The target is a flavin reductase-like domain-containing protein from Bacillales, with the sequence: MSNVSAEENKPNQLVSSEEFRNVIGHFASGVSIITVRESEVNYGITASAVSSVSLEPPMLLICANKSTGTCHAISKAGSFTVNILAENQIDLALQFARANTDKFQDINMSYGELGNPVLNDTLAQIECRVVEEVTGGTHSVFLAEVQTAKAAEKDPLVYFRGKFGEFNQTSR

The starting nanobody, numbered sequentially rather than by an antibody scheme, is: QVQLQESGGGLVQPGGSLRLSCAASGDIFSLNVMGWYRQSPGKQRELVATIVFMDFLDHVYSVKGRFTISRENAKNAWYLQMNSLKPEDTGVYYCHAEGYDDTESWGQGTQVTVSS

Predicted starting complex, target first:
Amino acid sequence: MSNVSAEENKPNQLVSSEEFRNVIGHFASGVSIITVRESEVNYGITASAVSSVSLEPPMLLICANKSTGTCHAISKAGSFTVNILAENQIDLALQFARANTDKFQDINMSYGELGNPVLNDTLAQIECRVVEEVTGGTHSVFLAEVQTAKAAEKDPLVYFRGKFGEFNQTSR
Amino acid sequence: QVQLQESGGGLVQPGGSLRLSCAASGDIFSLNVMGWYRQSPGKQRELVATIVFMDFLDHVYSVKGRFTISRENAKNAWYLQMNSLKPEDTGVYYCHAEGYDDTESWGQGTQVTVSS
């Protein structure tokens, strides 16, 4: 009788996934594609959970859903590329977010120093070597050292409050 | 692989409304794409509306402003609200899902007929 509240398994004092997604979307972010090659297969996923960690040595982290082939490939390869998207690359973000028989079809890419795909038309490309992998709920957190980093003269793709957008510098 | 079951189709007069439901077996959090397609007489199957999750981000898209997709996580379900229906909306509507493990699933389809 009292079990008709079927909204969710009731974790004590935790916000819902819907509330959390809405609220965390107020932290404006860039959009990236994480790429890796493992056993001669290219993998990639769209991600926003990318953070700088250290300047000396240069380090960042990413978070990847453990259910994805890309997450497993990163674990095995021990390296990955972060490809930061430029303002007009919404379709690329959607392409790498979905199950697709060939996400890399018609992609301008090369293989970087660590052997992983580097998406050449993006705003920035950062090649990383994994130092540690930690579980965070549904995701792995990969802590990594930065091997190479390059950026282009382009404006970023921005995500804020459930919308993709563009960056406009303030006059200040 | 997730099993999908549509409901809510039927016959409706022009200007009317219908709400289609898609129930998914298993955990809806394993899915990163959920959506609706339709196949009108004499046409190929086409996207109607979709929700795409990109990690912590999402993208909600509907081809027509009179159609709205939504989801209800507690019921492992998503919906297509169709308002101001027109005869050209007649067709078979399919729910569609993709999982983070690269699986793809389709429902069997539900008929929507808009006719006086």
């Amino acid at each position: 009788m009292s079990n008709v509240s079927a909204e969710e398994n009731k974790p004590n004092q935790l916000v819902s996934s819907e509330e959390f997604r809405n609220v965390i979307g107020h932290f404006a972010s860039g959009v990236s594609i994480i790429t890796v090659r493992e056993s001669e297969v290219n993998y990639g996923i769209t991600a926003s959970a990318v953070s700088s960690v250290s300047l000396e040595p240069p380090m960042l982290l990413i978070c990847a859903n453990k259910s994805t082939g890309t997450c497993h490939a990163i674990s095995k390869a021990g390296s990955f590329t972060v490809n930061i998207l430029a303002e007009n690359q919404i379709d690329l973000a959607l392409q790498f977010a979905r199950a697709n028989t060939d996400k890399f079809q018609d992609i301008n890419m090369s293989y970087g120093e660590l052997g992983n795909p580097v998406l050449n038309d993006t705003l920035a490309q950062i090649e990383c070597r994994v130092v540690e992998e930690v579980t965070g709920g549904t995701h792995s957190v990969f802590l990594a050292e930065v091997q190479t980093a390059k950026a282009a003269e382009k404006d970023p793709l921005v995500y804020f409050r459930g919308k993709f957008g563009e960056f406009n510098q303030t006059s200040r | 692989q997730v099993q999908l079951q549509e409901s809510g189709g039927g016959l409706v007069q022009p200007g009317g409304s219908l709400r289609l439901s898609c129930a998914a077996s298993g955990d809806i959090f394993s899915l990163n794409v959920m959506g609706w397609y339709r196949q009108s007489p004499g046409k190929q199957r086409e996207l109607v509306a979709t929700i795409v999750f990109m990690d912590f981000l999402d993208h909600v898209y509907s081809v027509k402003g009179r159609f709205t997709i939504s989801r209800e996580n507690a019921k492992n379900a998503w919906y297509l609200q169709m308002n101001s229906l027109k005869p050209e909306d007649t067709g078979v509507y399919y729910c569609h899902a993709e999982g983070y493990d690269d699986t793809e699933s389709w429902g069997q389809g539900t008929q929507v007929t808009v006719s006086s």

All structures and changes in binding described here are computational predictions, not measurements.

The first variant, F56Y with Y100K, is predicted to bind far more weakly than the starting nanobody, which remains the working design. Originally, binder Phe56 in CDR2 rests against target Ala49 and His139, and Tyr100 in CDR3 against target Asn65, Ser67 and Thr68. The variant cannot be placed reliably on the target, so its contacts offer no explanation.

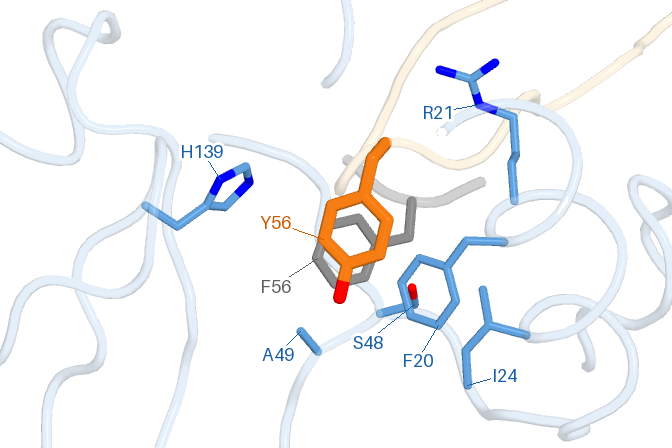
F56Y, with the old side chain in gray, the new in orange, and target residues including Arg21, Ala49 and His139 in blue. Only one of the repeated predictions is pictured each time, with dashes for its possible hydrogen bonds; some don't hold up in repeat predictions, and the text doesn't count them.

Combining F53L and D55S is strongly disfavored by the calculation. Binder Leu53 loses the phenylalanine's contact with target Arg21, while Ser55 hydrogen-bonds to target Ser48 instead of Arg21 and His139. Between them, Met54 loses its hold on target Ala93 and Leu94, suggesting a costly shift of CDR2.

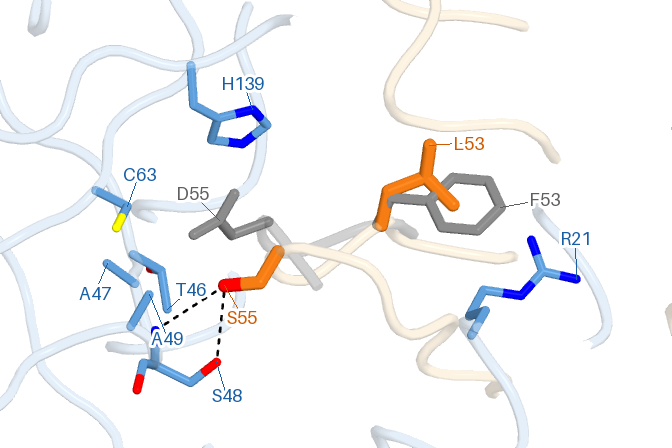
D55S and F53L near target Arg21, Ser48 and His139.

The CDR3 mutations H96S and D101G are predicted to impair binding severely. Binder His96 and Asp101 only graze target Arg98 and Ser67, respectively, and the variant yields no dependable complex. Such marginal contacts do not explain the loss, though the loop's shape may change.

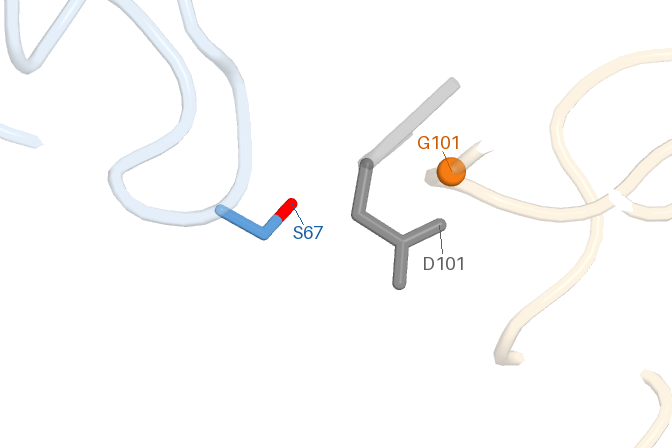
D101G beside target Ser67.

With D55E, L57I and T103W, predicted affinity is lower. Binder Ile57 keeps the leucine's contacts, and Trp103 adds a backbone hydrogen bond to target Asn100. However, the longer Glu55 meets target Ala47 and gives up the bond to His139, and binder Asp58 loses a hydrogen bond to target Tyr159. These losses may outweigh the gains.

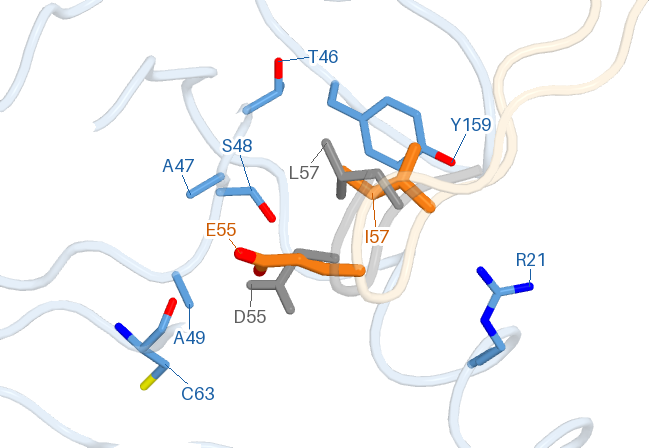
D55E and L57I among target Arg21, Ala47, Ser48 and Tyr159.

F53I together with Y100H is computed to be unfavorable. Like leucine before it, binder Ile53 fails to hold target Arg21, whose flat guanidinium group may prefer an aromatic partner. Binder His100 hydrogen-bonds to target Ser67 but no longer covers Asn65 and Thr68 as the larger tyrosine does.

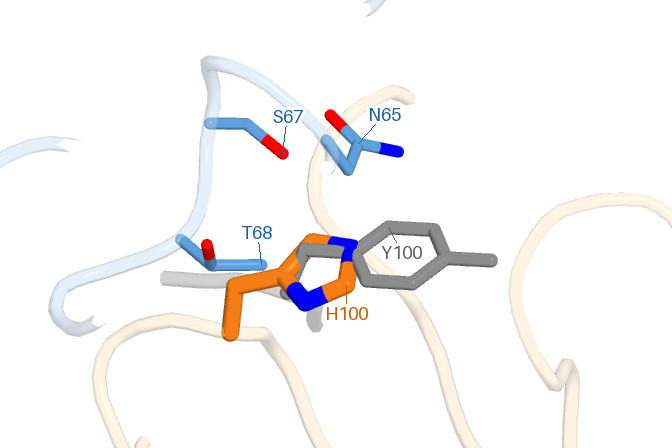
Y100H facing target Asn65, Ser67 and Thr68.

A variant carrying F29G, L57R and E98L is predicted to bind much more weakly, and its placement is uncertain. It removes the binder's Phe29 ring from target Ser17, puts a charge where Leu57 meets target Ser48 and Tyr159, and eliminates the salt bridge from Glu98 to target Arg98. Any of these could contribute.

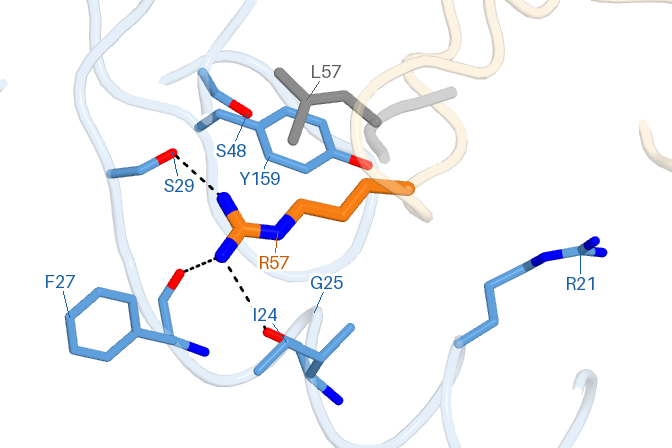
L57R near target Arg21, Ser48 and Tyr159.

V33F with M54I is predicted to improve binding, and this variant becomes the working design. Binder Phe33 in CDR1 retains the valine's contact with target Arg98, offering the cation an aromatic face. Binder Ile54 still touches target Thr46, Ala97 and Phe164, but trades Ala93 and Leu94 for packing and a backbone hydrogen bond with Tyr159. A compact, branched side chain may suit this largely nonpolar patch, although neither mutation is tested alone.

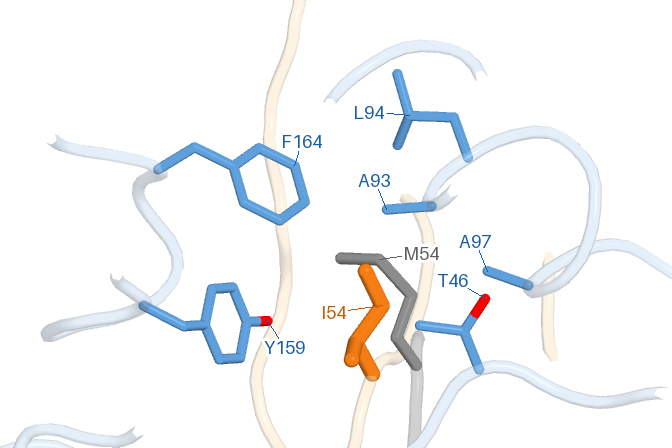
M54I among target Thr46, Leu94, Ala97, Tyr159 and Phe164.

Predicted affinity is far lower with F33E, H59Y and Y100R. Despite its complementary charge, binder Glu33 scarcely reaches target Arg98. Binder Tyr59 stays against target Leu94 and Phe164 but lacks the histidine's hydrogen bond to the Gly162 backbone, and binder Arg100 only skims the surface that tyrosine covers. Several parts of the interface thus appear to loosen together.

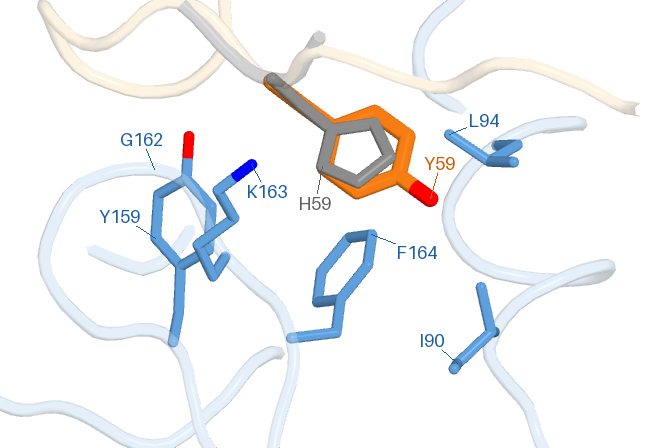
H59Y beside target Leu94, Gly162 and Phe164.

The calculation strongly disfavors N32I with H59Q. Binder Ile32 touches target Ala99 but cannot reproduce the asparagine's hydrogen bond to the Ala97 backbone. Binder Gln59 lies against target Tyr159, abandoning Leu94, Phe164 and the bond to Gly162. New contacts from binder Val60 and Tyr61 apparently do not compensate.

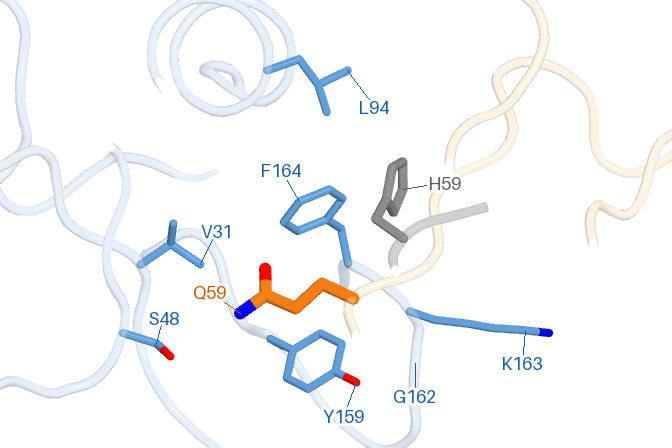
H59Q with target Leu94, Tyr159, Gly162 and Phe164.

The variant with V52I, F56L and D102G is predicted to bind more tightly and becomes the working design. Binder Leu56 keeps the contact with target Phe20 and the backbone bond to Arg21, while leaving His139. Binder Ile52 remains peripheral, and Gly102 gives up most of the aspartate's contact with target Ala99. The contacts do not account for the gain.

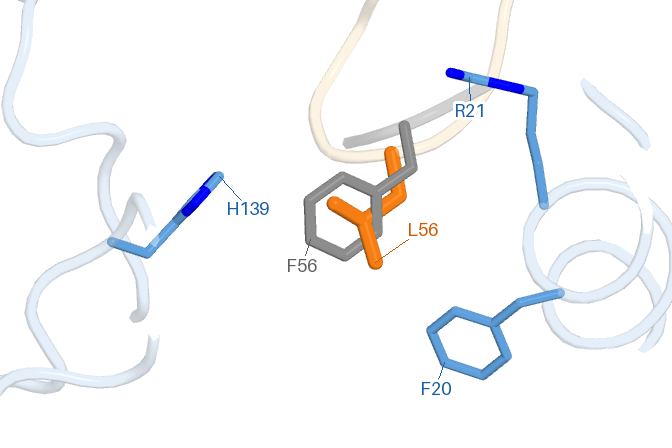
F56L next to target Phe20, Arg21 and His139.

Together, I54W, H59F and G99L are predicted to impair binding. The bulky binder Trp54 spreads onto target Val31, Ala47 and Ser48, while binder Leu57 loses target Arg21 and Gly25, perhaps because the loop is displaced. Binder Phe59 reaches target Leu94, but its ring cannot hydrogen-bond to Gly162. Binder Leu99, like the glycine, hardly engages the target.

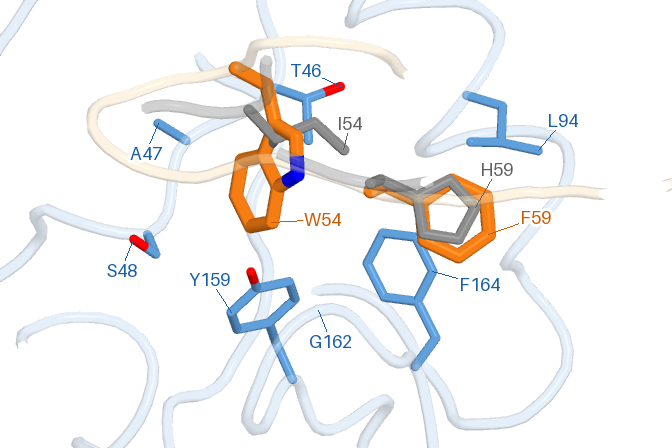
I54W and H59F among target Ser48, Leu94, Tyr159 and Phe164.

The combination of I54V, L57R and G102R is computed to be highly unfavorable. The shorter binder Val54 touches target Thr46 and Ala47 but loses Ala97, Tyr159 and Phe164. Binder Arg57 finds hydrogen bonds to target Phe27 and Ser29, and binder Arg102 a backbone bond to target Asn100. These polar gains seem a poor exchange for the nonpolar packing and other CDR2 hydrogen bonds that disappear.

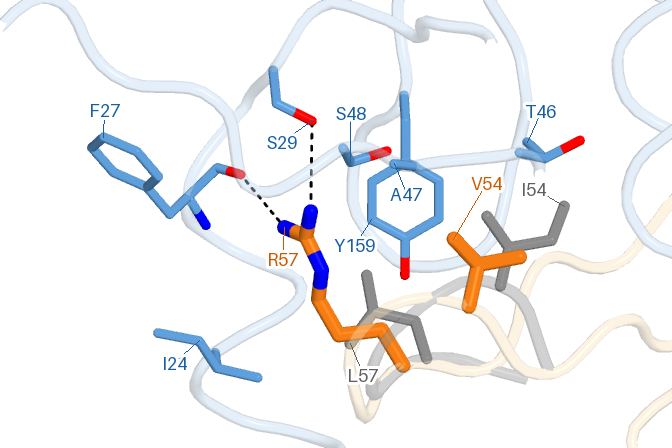
L57R and I54V near target Phe27, Ser29, Thr46 and Tyr159.

With F29D and D55G, predicted affinity is higher, and both mutations enter the working design. Binder position 29 makes no lasting contact before or after. Binder Gly55 only brushes target Ser48, whereas the aspartate lies along Ala47 to Ala49 and forms hydrogen bonds there. No new contact explains the result; glycine may ease the CDR2 turn or avoid the cost of burying a polar side chain.

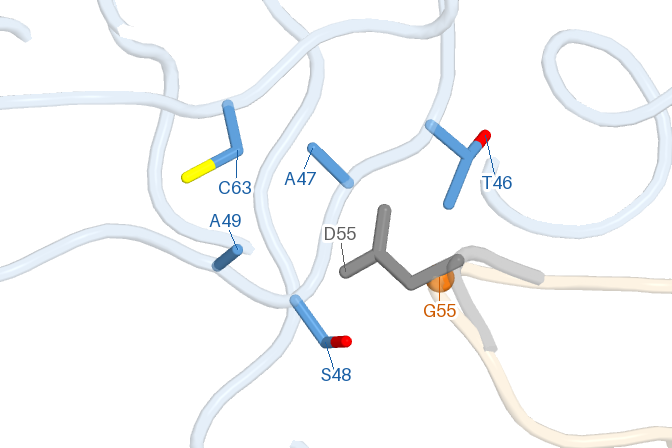
D55G alongside target Ala47, Ser48 and Ala49.

L57Y paired with D58N is predicted to impair binding greatly. Binder Tyr57 exchanges target Arg21 and Gly162 for Ile24 and Ser48, and the backbone bond to target Tyr159 passes to the previously peripheral binder position 58. Binder Ile54 also loses its packing and hydrogen bond with that target tyrosine, suggesting that CDR2 sits differently.

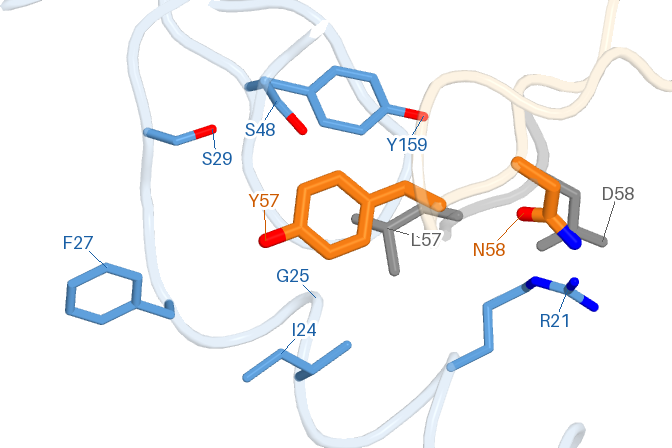
L57Y and D58N with target Arg21, Ile24, Ser48 and Tyr159.

The variant bearing F33Q, I54Y and G102E is heavily disfavored by the calculation. No trustworthy complex emerges, so only the former contacts offer clues. Binder Gln33 removes the ring next to target Arg98, Tyr54 may crowd the site by target Tyr159 and Phe164, and Glu102 replaces a glycine whose backbone bonds to target Asn100.

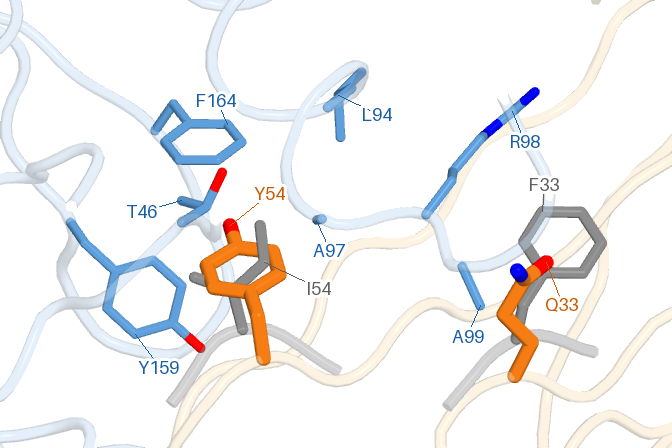
I54Y and F33Q near target Ala97, Arg98, Tyr159 and Phe164.

With I54F and Y100T, the nanobody is predicted to bind far more weakly. Binder Phe54 still meets target Tyr159 and Phe164 but loses Ala97 and the backbone bond to Tyr159. As in the tryptophan variant, binder Leu57 leaves target Arg21 and Gly25, consistent with crowding by a ring at position 54. Binder Thr100 hydrogen-bonds to target Ser67 but no longer covers Asn65 and Thr68.

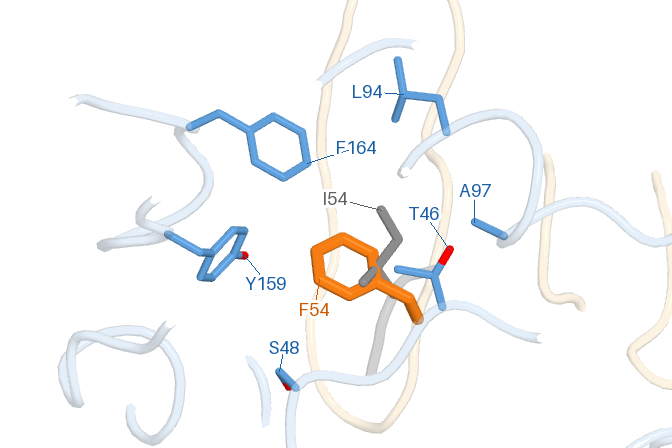
I54F among target Thr46, Ala97, Tyr159 and Phe164.

The best design overall carries F29D, V33F, V52I, M54I, D55G, F56L and D102G. Its interface is modelled with confidence, and its predicted affinity is far higher than that of the starting nanobody. Its sequence is: QVQLQESGGGLVQPGGSLRLSCAASGDIDSLNFMGWYRQSPGKQRELVATIIFIGLLDHVYSVKGRFTISRENAKNAWYLQMNSLKPEDTGVYYCHAEGYDGTESWGQGTQVTVSS

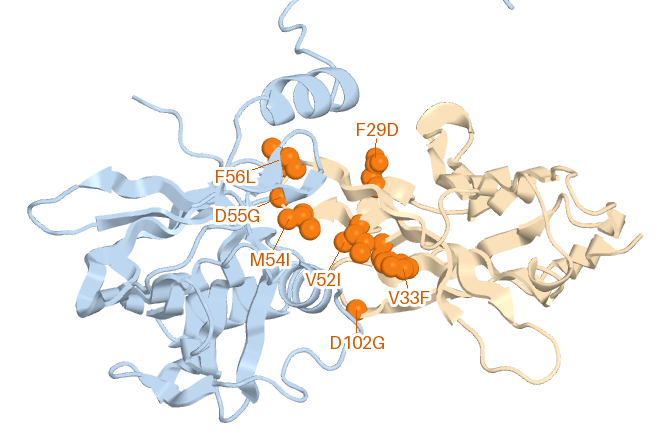
The final complex, with the target in pale blue, the binder in pale orange and the side chains that differ from the start as orange spheres.

Against this target, the predictions favor a CDR2 built around medium-sized aliphatic residues, although every preference is inferred from mutations made in combination. Binder Ile54 fits against target Ala97, Tyr159 and Phe164, and binder Leu57 spans target Arg21, Gly25, Tyr159 and Gly162; both make backbone hydrogen bonds to Tyr159. Between them, the favored sequence has Gly55 and Leu56. Binder His59 supplies both a ring against target Phe164 and a hydrogen bond to Gly162.

Elsewhere, the predictions favor surrounding target Arg98 with the binder's aromatic Phe33, aliphatic Ile52, hydrogen-bonding Tyr37 and acidic Glu98. Binder Asn32 bonds to the backbone of target Ala97, binder Gly102 to target Asn100, and binder Tyr100 covers target Asn65 and Thr68. The calculations argue against aromatic residues or the smaller valine at binder position 54, polar residues at 33, and replacement of Phe53, Leu57, His59 or Tyr100. New hydrogen bonds gained at the expense of this packing generally accompany weaker predicted binding.